# Designing a minibinder against a TLC domain-containing protein

How does a small helical protein grip a surface that is mostly charged? This site on the TLC domain-containing protein of Anaeramoeba ignava mixes lysines, arginines and acidic residues with a little nonpolar surface, and a binder must compete with water for its polar groups.

The target sequence is MGNSSNKMLSSDWDLNKTIGVITISIISGFIYYLAKQVSIKLLVFTHSVFSTISSIVTMIFQFDPAYSIMITSVYLPYHTYYLRDEPYGTRDKWSTYIHHFLGFAFGVTELFLRKNEMAYLCIQANEASNIFLQWYRWKKTNISGLCFAIAFFITRVPWDTFYVIPFYLPYTSLYIKIFFVPFYTIQYIWLYKTFKKVHQLFFKKKETNEKEKLK

The 73-residue starting binder is MSPLERYIAEAAEMLRRAGSPAAFFAELKRQPPSEAVEEIAERFGLSEEELDELIELYADPERLLRRAERALQ

The predicted pose of the binder on its target:
């Protein structure tokens, strides 16, 4: 009963699957290249949309996870190489490097071992919050920042903490549990920093306005 | 002057030497943004709030330009 919740019906590697995965890799890589030429923000947004849609569609319709895994596995080293082009990387440089390495290693492992593919897809759906992150980075309004914080909370607390972890983590291989510890530690640190930032956006601005009125 | 205000004064001098907004933006782009922000934060001893503000200025260079222009007046 619990073991079946982690299983995906994925096909063995054959010529058709190999060609399909290579094709998705090339198409995704080219689209990421084009997006990067516009901006690093568009690169992140493009992947966030692709990974969110592909992971959810794959889970709902029970498609082979290899295609969705590869969409993100192409992105992670490409974005890591260009992380320095983004000023936001300054604050979270090492946590982002570790996060991308763990995500890439997990994805590559599951392309071949195919034992914990549903857990991968559930975590890949976390990328939905990055759609809102890029909206905040483009608009710079308090409301867009709040929307990002809500999306980040939903993906990390009700989704990860109260669904993925209790229903998928107990039935994963030991090596996946080892990945989950540093991976979720980073995610919860980022959650804390996100809500600290929202507090600053709303309450520091209000405090400053009140000080100006009193002068 | 706060540490961030000292950096803005340095950016204002960079703007004066550059002579135009386009040249100023070109000068900012000589160094990768994340490395530039890290160097400035360390060199000026920025607080966490000042670092967040600098990150936002580098993410929207026109805001940095306007801050530098005001500092030249």
């Amino acid at each position: 009963m619990g073991n079946s919740s982690n299983k995906m019906l994925s096909s063995d590697w054959d010529l058709n699957k190999t060609i399909g995965v290579i094709t998705i890799s090339i198409i995704s890589g080219f689209i990421y290249y084009l997006a990067k030429q516009v901006s690093i923000k568009l690169l992140v947004f493009t992947h966030s949309v692709f990974s969110t849609i592909s992971s959810i569609v794959t889970m709902i319709f029970q498609f082979d996870p290899a295609y969705s895994i590869m969409i993100t596995s192409v992105y992670l080293p490409y974005h890591t190489y260009y992380l320095r082009d983004e000023p936001y990387g300054t604050r979270d440089k090492w946590s982002t490097y570790i996060h991308h390495f763990l995500g890439f290693a997990f994805g590559v492992t599951e392309l071949f071992l195919r034992k914990n593919e549903m857990a991968y897809l559930c975590i890949q759906a976390n990328e939905a919050s990055n759609i809102f992150l890029q909206w905040y980075r483009w608009k710079k309004t308090n409301i867009s920042g709040l929307c990002f914080a809500i999306a980040f909370f939903i993906t990390r607390v009700p989704w990860d903490t109260f669904y993925v972890i209790p229903f998928y983590l107990p039935y994963t291989s030991l090596y996946i549990k080892i990945f989950f510890v540093p991976f979720y530690t980073i995610q919860y640190i980022w959650l804390y920093k996100t809500f600290k930032k929202v507090h600053q956006l709303f309450f520091k601005k209000k405090e400053t306005n009140e000080k100006e009125k009193l002068k | 002057m706060s540490p961030l205000e000292r950096y803005i004064a340095e950016a204002a001098e960079m703007l004066r030497r550059a002579g135009s907004p386009a040249a100023f933006f070109a000068e900012l782009k000589r160094q990768p943004p994340s490395e530039a922000v890290e160097e400035i934060a360390e060199r000026f001893g920025l607080s966490e709030e000042e670092l967040d503000e600098l990150i936002e200025l580098y993410a929207d260079p026109e805001r940095l330009l306007r801050r530098a222009e005001r500092a030249l007046q």

Binder helix 3 lies along the target stretch from R84 to T90, while helix 4 meets target P87, Y88, R91 and outlying lysines. All structures and binding effects here are computed predictions, not experimental results. Each variant is built on and compared with the current lead, initially the starting binder.

1. What does V37->H do, given that this binder valine rests against target T90? Predicted binding is reduced, so valine stays. The variant cannot be placed reliably on the target; perhaps a polar, rigid ring fits poorly against the threonine.

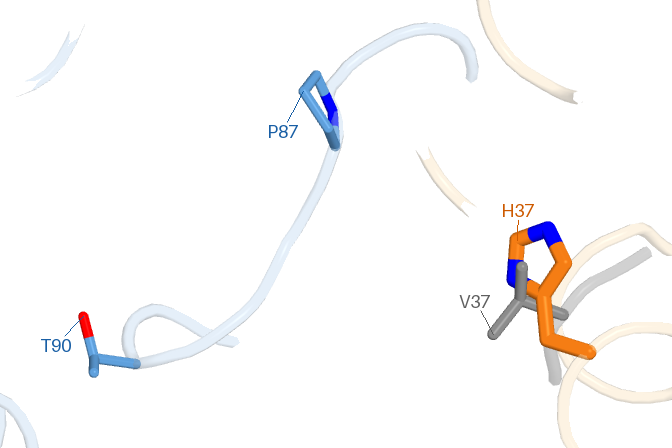
V37->H near target P87 and T90, with the old side chain gray, the new one orange and target residues blue. Only one of the repeated predictions is pictured each time, with dashes for its possible hydrogen bonds; the description keeps to bonds found in a majority of the models.

2. How does S34->Q/E35->P/E48->D fare? Binder S34 hydrogen-bonds to target R84 and T90, E35 grazes target R84, and E48 engages target R91 and K196. The variant ranks worse and is dropped. Its binding geometry is uncertain, and although proline may disturb helix 3, no edit can be blamed individually.

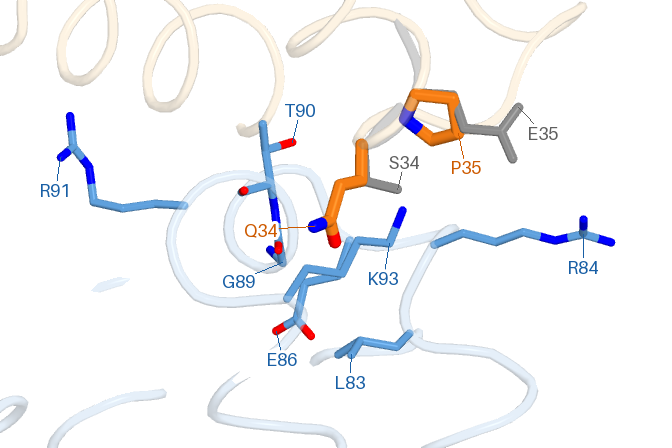
S34->Q/E35->P laid onto the earlier pose, near target R84, E86 and T90.

3. What follows from P33->A/R63->E, where the proline touches target D85 and P87 and the arginine has no lasting target contact? Predicted affinity increases, and both edits enter the current lead. A33 keeps those contacts and adds a backbone hydrogen bond to target R84, plausibly through the amide hydrogen that proline lacks. Binder D52 gains a salt bridge to target K197, while E48 loses its bridge to target K196. E63 stays off the interface, though its charge could contribute.

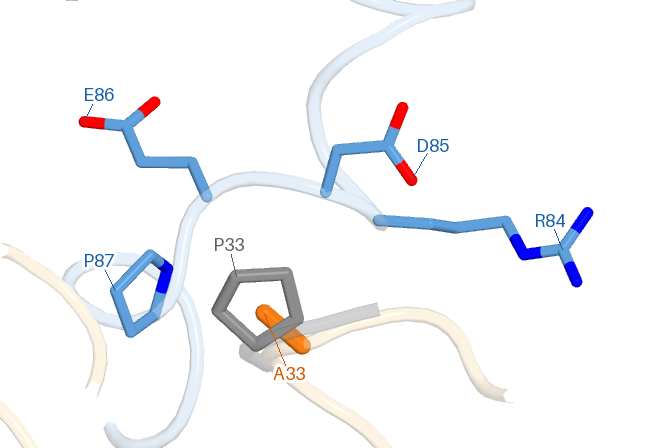
P33->A beside target R84, D85 and P87.

4. Does length matter in E48->D, where the glutamate now holds target R91 by a salt bridge and a backbone hydrogen bond? Predicted binding is essentially unchanged, and the current lead keeps E48. Aspartate makes both interactions, so the shorter acid apparently reaches far enough.

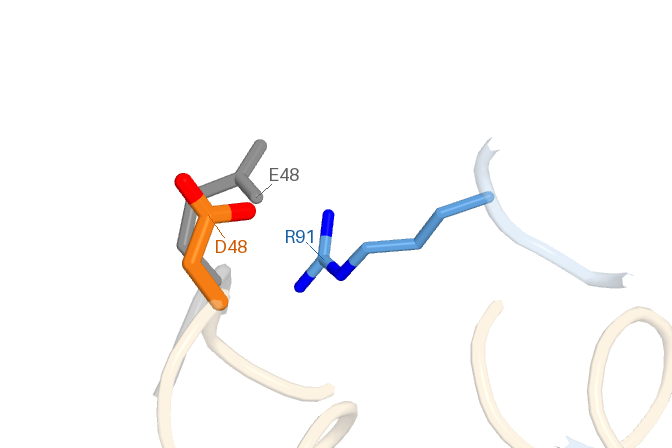
E48->D beside target R91.

5. What about P3->R/E38->D? Binder P3 lies off the interface, while E38 touches target T90 and pairs with target K93. The result is a predicted loss, and neither edit is kept. D38 retains both contacts and R3 finds no steady partner, so the contacts leave this unexplained.

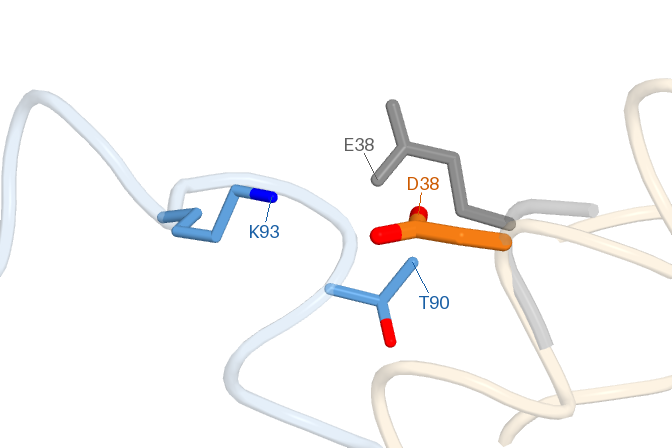
E38->D beside target T90 and K93.

6. What happens when E48->G removes the side chain that pairs with target R91? Predicted affinity decreases sharply, and the edit is discarded. No dependable bound arrangement emerges. Since aspartate is tolerated, the likely cost is the lost charge, a loosening of helix 4 by glycine, or both.

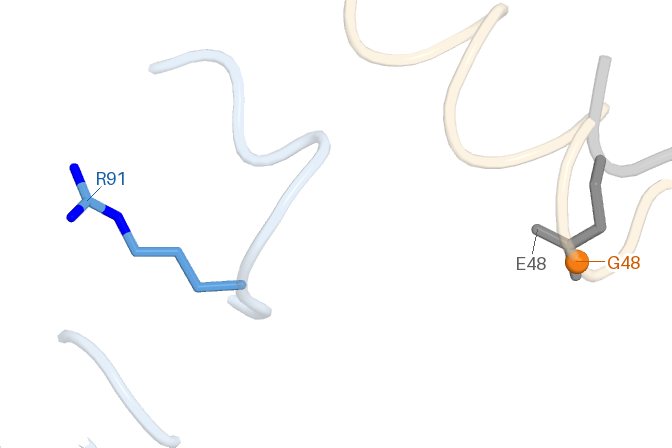
E48->G beside target R91.

7. How does the site respond to A33->Q/A59->L, which enlarges one alanine lying against target D85 and P87 and another against target Y88? The variant ranks far worse, so both alanines stay. Its placement is unresolved; crowding at either position is a reasonable guess.

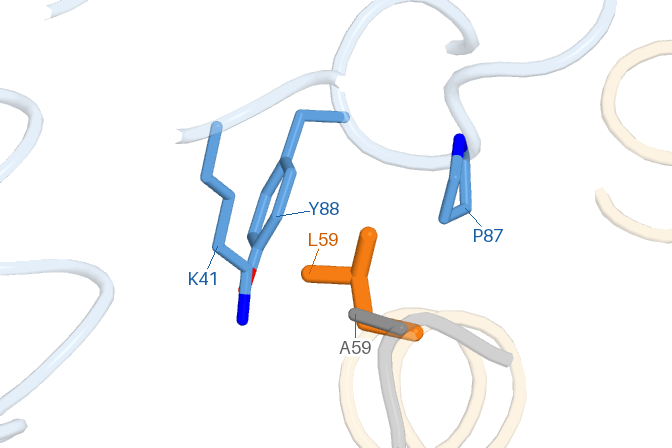
A59->L laid onto the earlier pose, near target K41, P87 and Y88.

8. What comes of S34->E, at a serine that hydrogen-bonds to target T90 and the backbone of target R84? It is predicted to impair binding greatly and is set aside. There is no trustworthy complex to inspect, but a carboxylate cannot donate a hydrogen bond as serine does, and nearby backbone carbonyls may repel it.

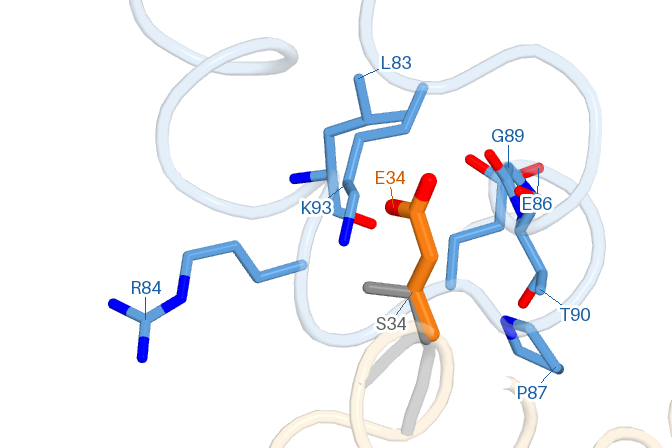
S34->E laid onto the earlier pose, near target L83, R84, E86 and T90.

9. What does an extra methylene do in V37->I, where valine meets target T90? Predicted binding is improved, and I37 joins the current lead. It reaches target P87 as well as T90, while binder S34 now touches T90 and binder A59 touches P87. Isoleucine probably fills this small nonpolar patch more completely.

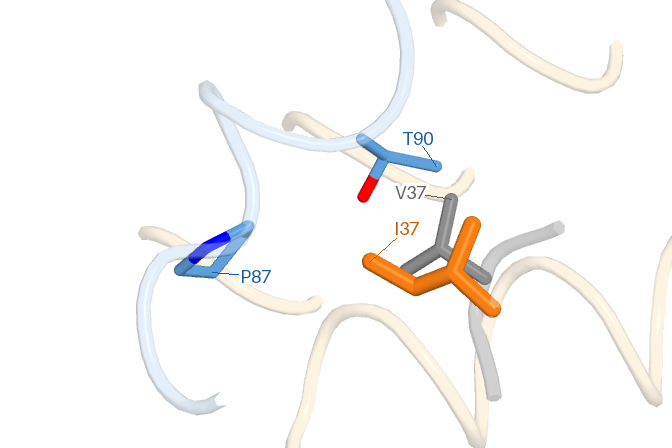
V37->I beside target P87 and T90.

10. Does E50->Q, which neutralizes a binder residue with no persistent target contact, make a difference? The variant ranks about the same and is not adopted. Glutamine also finds no partner, which suggests that this particular charge matters little.

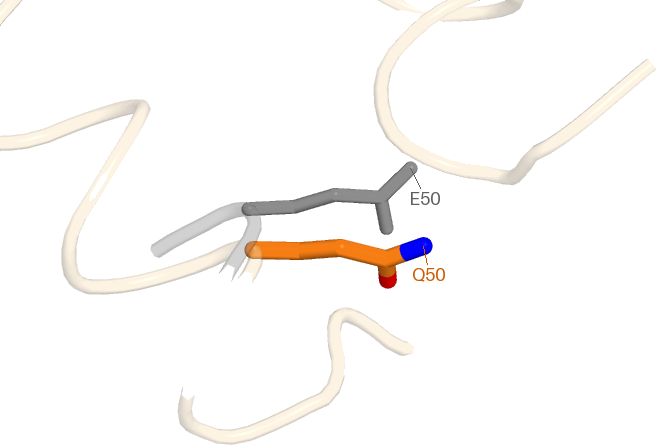
E50->Q, with no target residue close enough to draw.

11. Where does S34->D/D52->E/A59->W lead? The serine hydrogen-bonds to target R84, the aspartate pairs with target R91, and the alanine sits against target P87 and Y88. A large predicted loss leaves the current lead in place. The binder has no well-defined position on the target. An acid at 34 and bulk at 59 echo earlier losses, but the edits cannot be separated here.

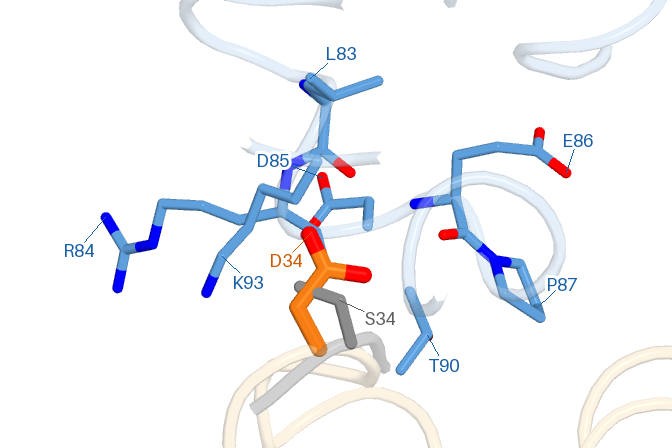
S34->D laid onto the earlier pose, near target R84, D85 and E86.

12. What should we expect from A33->S/A59->E, with the first alanine contacting target R84, D85 and P87, and the second target P87 and Y88? Predicted binding is greatly reduced, and both edits are dropped. S33 preserves its contacts, whereas E59 forms salt bridges to target K41 and R137 but leaves P87. Binder S34 and E38 also lose their packing against target T90, so the new ion pairs may come at the expense of a close fit.

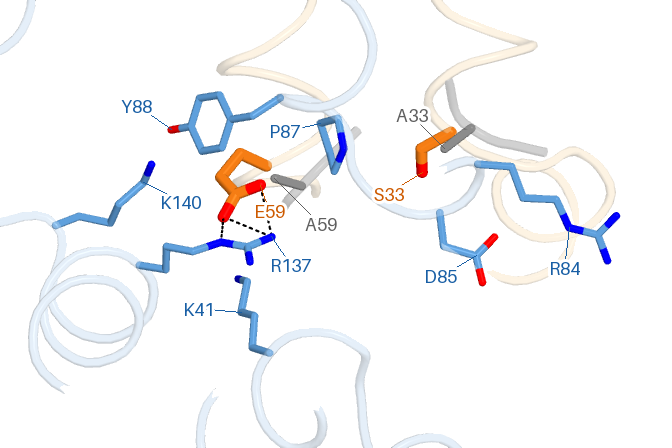
A33->S/A59->E among target K41, R84, P87, Y88 and R137.

13. What if I37->T/L51->D puts polar groups where isoleucine covers target P87 and T90 and leucine lies against target R91? The variant ranks far worse and goes no further. T37 hydrogen-bonds to R91 and D51 forms a salt bridge with it, but the old packing disappears and binder E48 lets go of that arginine. The new partners seem to displace an existing one while sacrificing nonpolar contact.

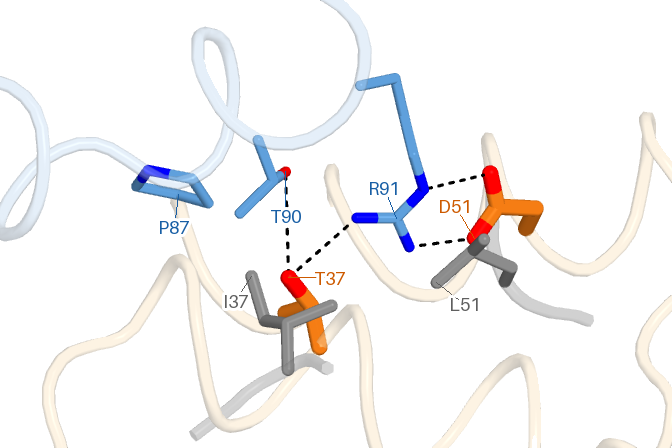
I37->T/L51->D beside target P87, T90 and R91.

14. How does S34->Q/E48->D/E56->D compare? Binder S34 contacts target R84 and T90, E48 holds target R91, and E56 engages target Y88 and K140. There is a predicted gain, and this variant becomes the current lead. Q34 hydrogen-bonds to the backbone of target L83 and E86 while keeping the main-chain bond to R84. D48 still holds R91, and D56 keeps K140 but gives up Y88. Glutamine's neutral, hydrogen-donating amide is a plausible source of the gain, though that edit is not tested alone.

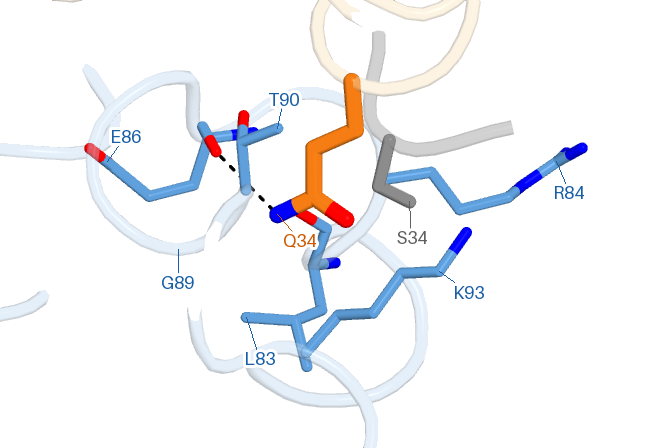
S34->Q among target L83, R84, E86 and T90.

15. Does branching matter in L51->I, where leucine leans on target R91? Predicted affinity holds roughly level, and L51 remains. Isoleucine touches the same arginine, suggesting that either aliphatic shape serves.

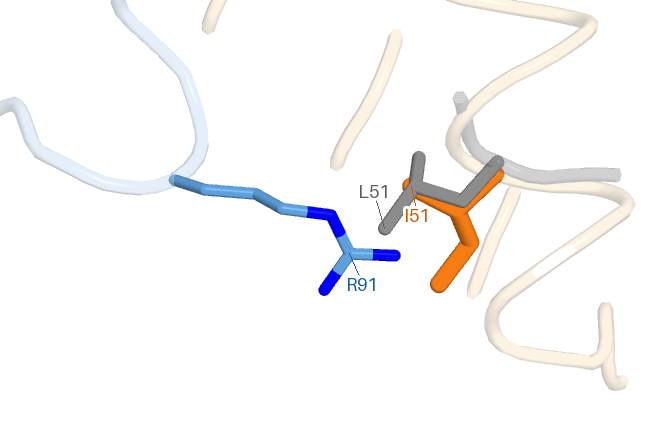
L51->I beside target R91.

16. What results from Q34->A/L51->I/A59->E? The glutamine bonds to the backbone of target L83 and E86, the leucine touches target R91, and the alanine meets target K41, P87 and Y88. Predicted affinity decreases steeply, and the current lead stands. A34 loses the bonds to L83 and E86, while I51 keeps its contact. E59 pairs with target R137 but leaves Y88 and approaches the like charge of target E86. Since L51->I alone is neutral, suspicion falls on the other two edits.

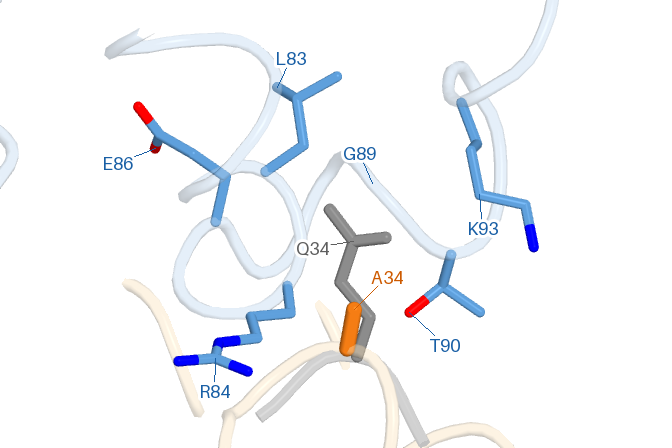
Q34->A among target L83, R84, E86, G89 and T90.

The best design overall is variant 14, which carries P33->A/S34->Q/V37->I/E48->D/E56->D/R63->E. It ranks far better than the start, and its interface is predicted with moderate confidence.

Its sequence is MSPLERYIAEAAEMLRRAGSPAAFFAELKRQPAQEAIEEIAERFGLSDEELDELIDLYADPEELLRRAERALQ

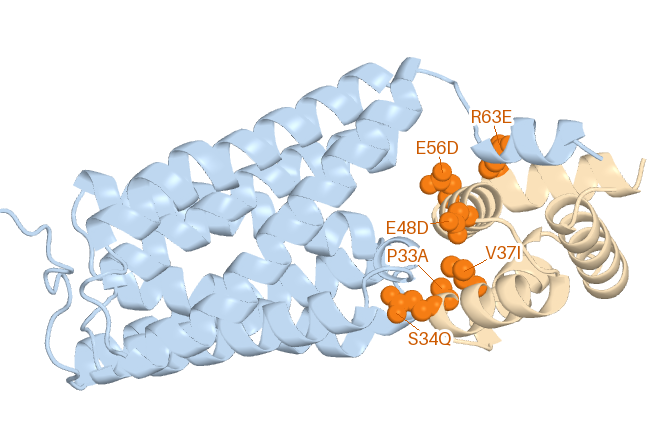
The whole final complex, with the target pale blue, the binder pale orange and side chains that differ from the start as orange spheres.

So what does this target want? On binder helix 3, the predictions favor alanine at 33, with its backbone free to bond to target R84, a neutral hydrogen-bond donor such as glutamine at 34, and isoleucine at 37 over target P87 and T90. On helix 4, they favor surrounding target R91 with acids at 48 and 52 and an aliphatic side chain at 51. Binder I55 and Y58, never varied, join a small A59 around target P87, while acids at 38 and 56 meet target K93 and K140.

The predictions disfavor an acid at 34, histidine at 37 and glycine at 48. On the weaker evidence of combined edits, they also argue against large or acidic residues at 59, and against trading the nonpolar contacts at 37 and 51 for extra polar ones.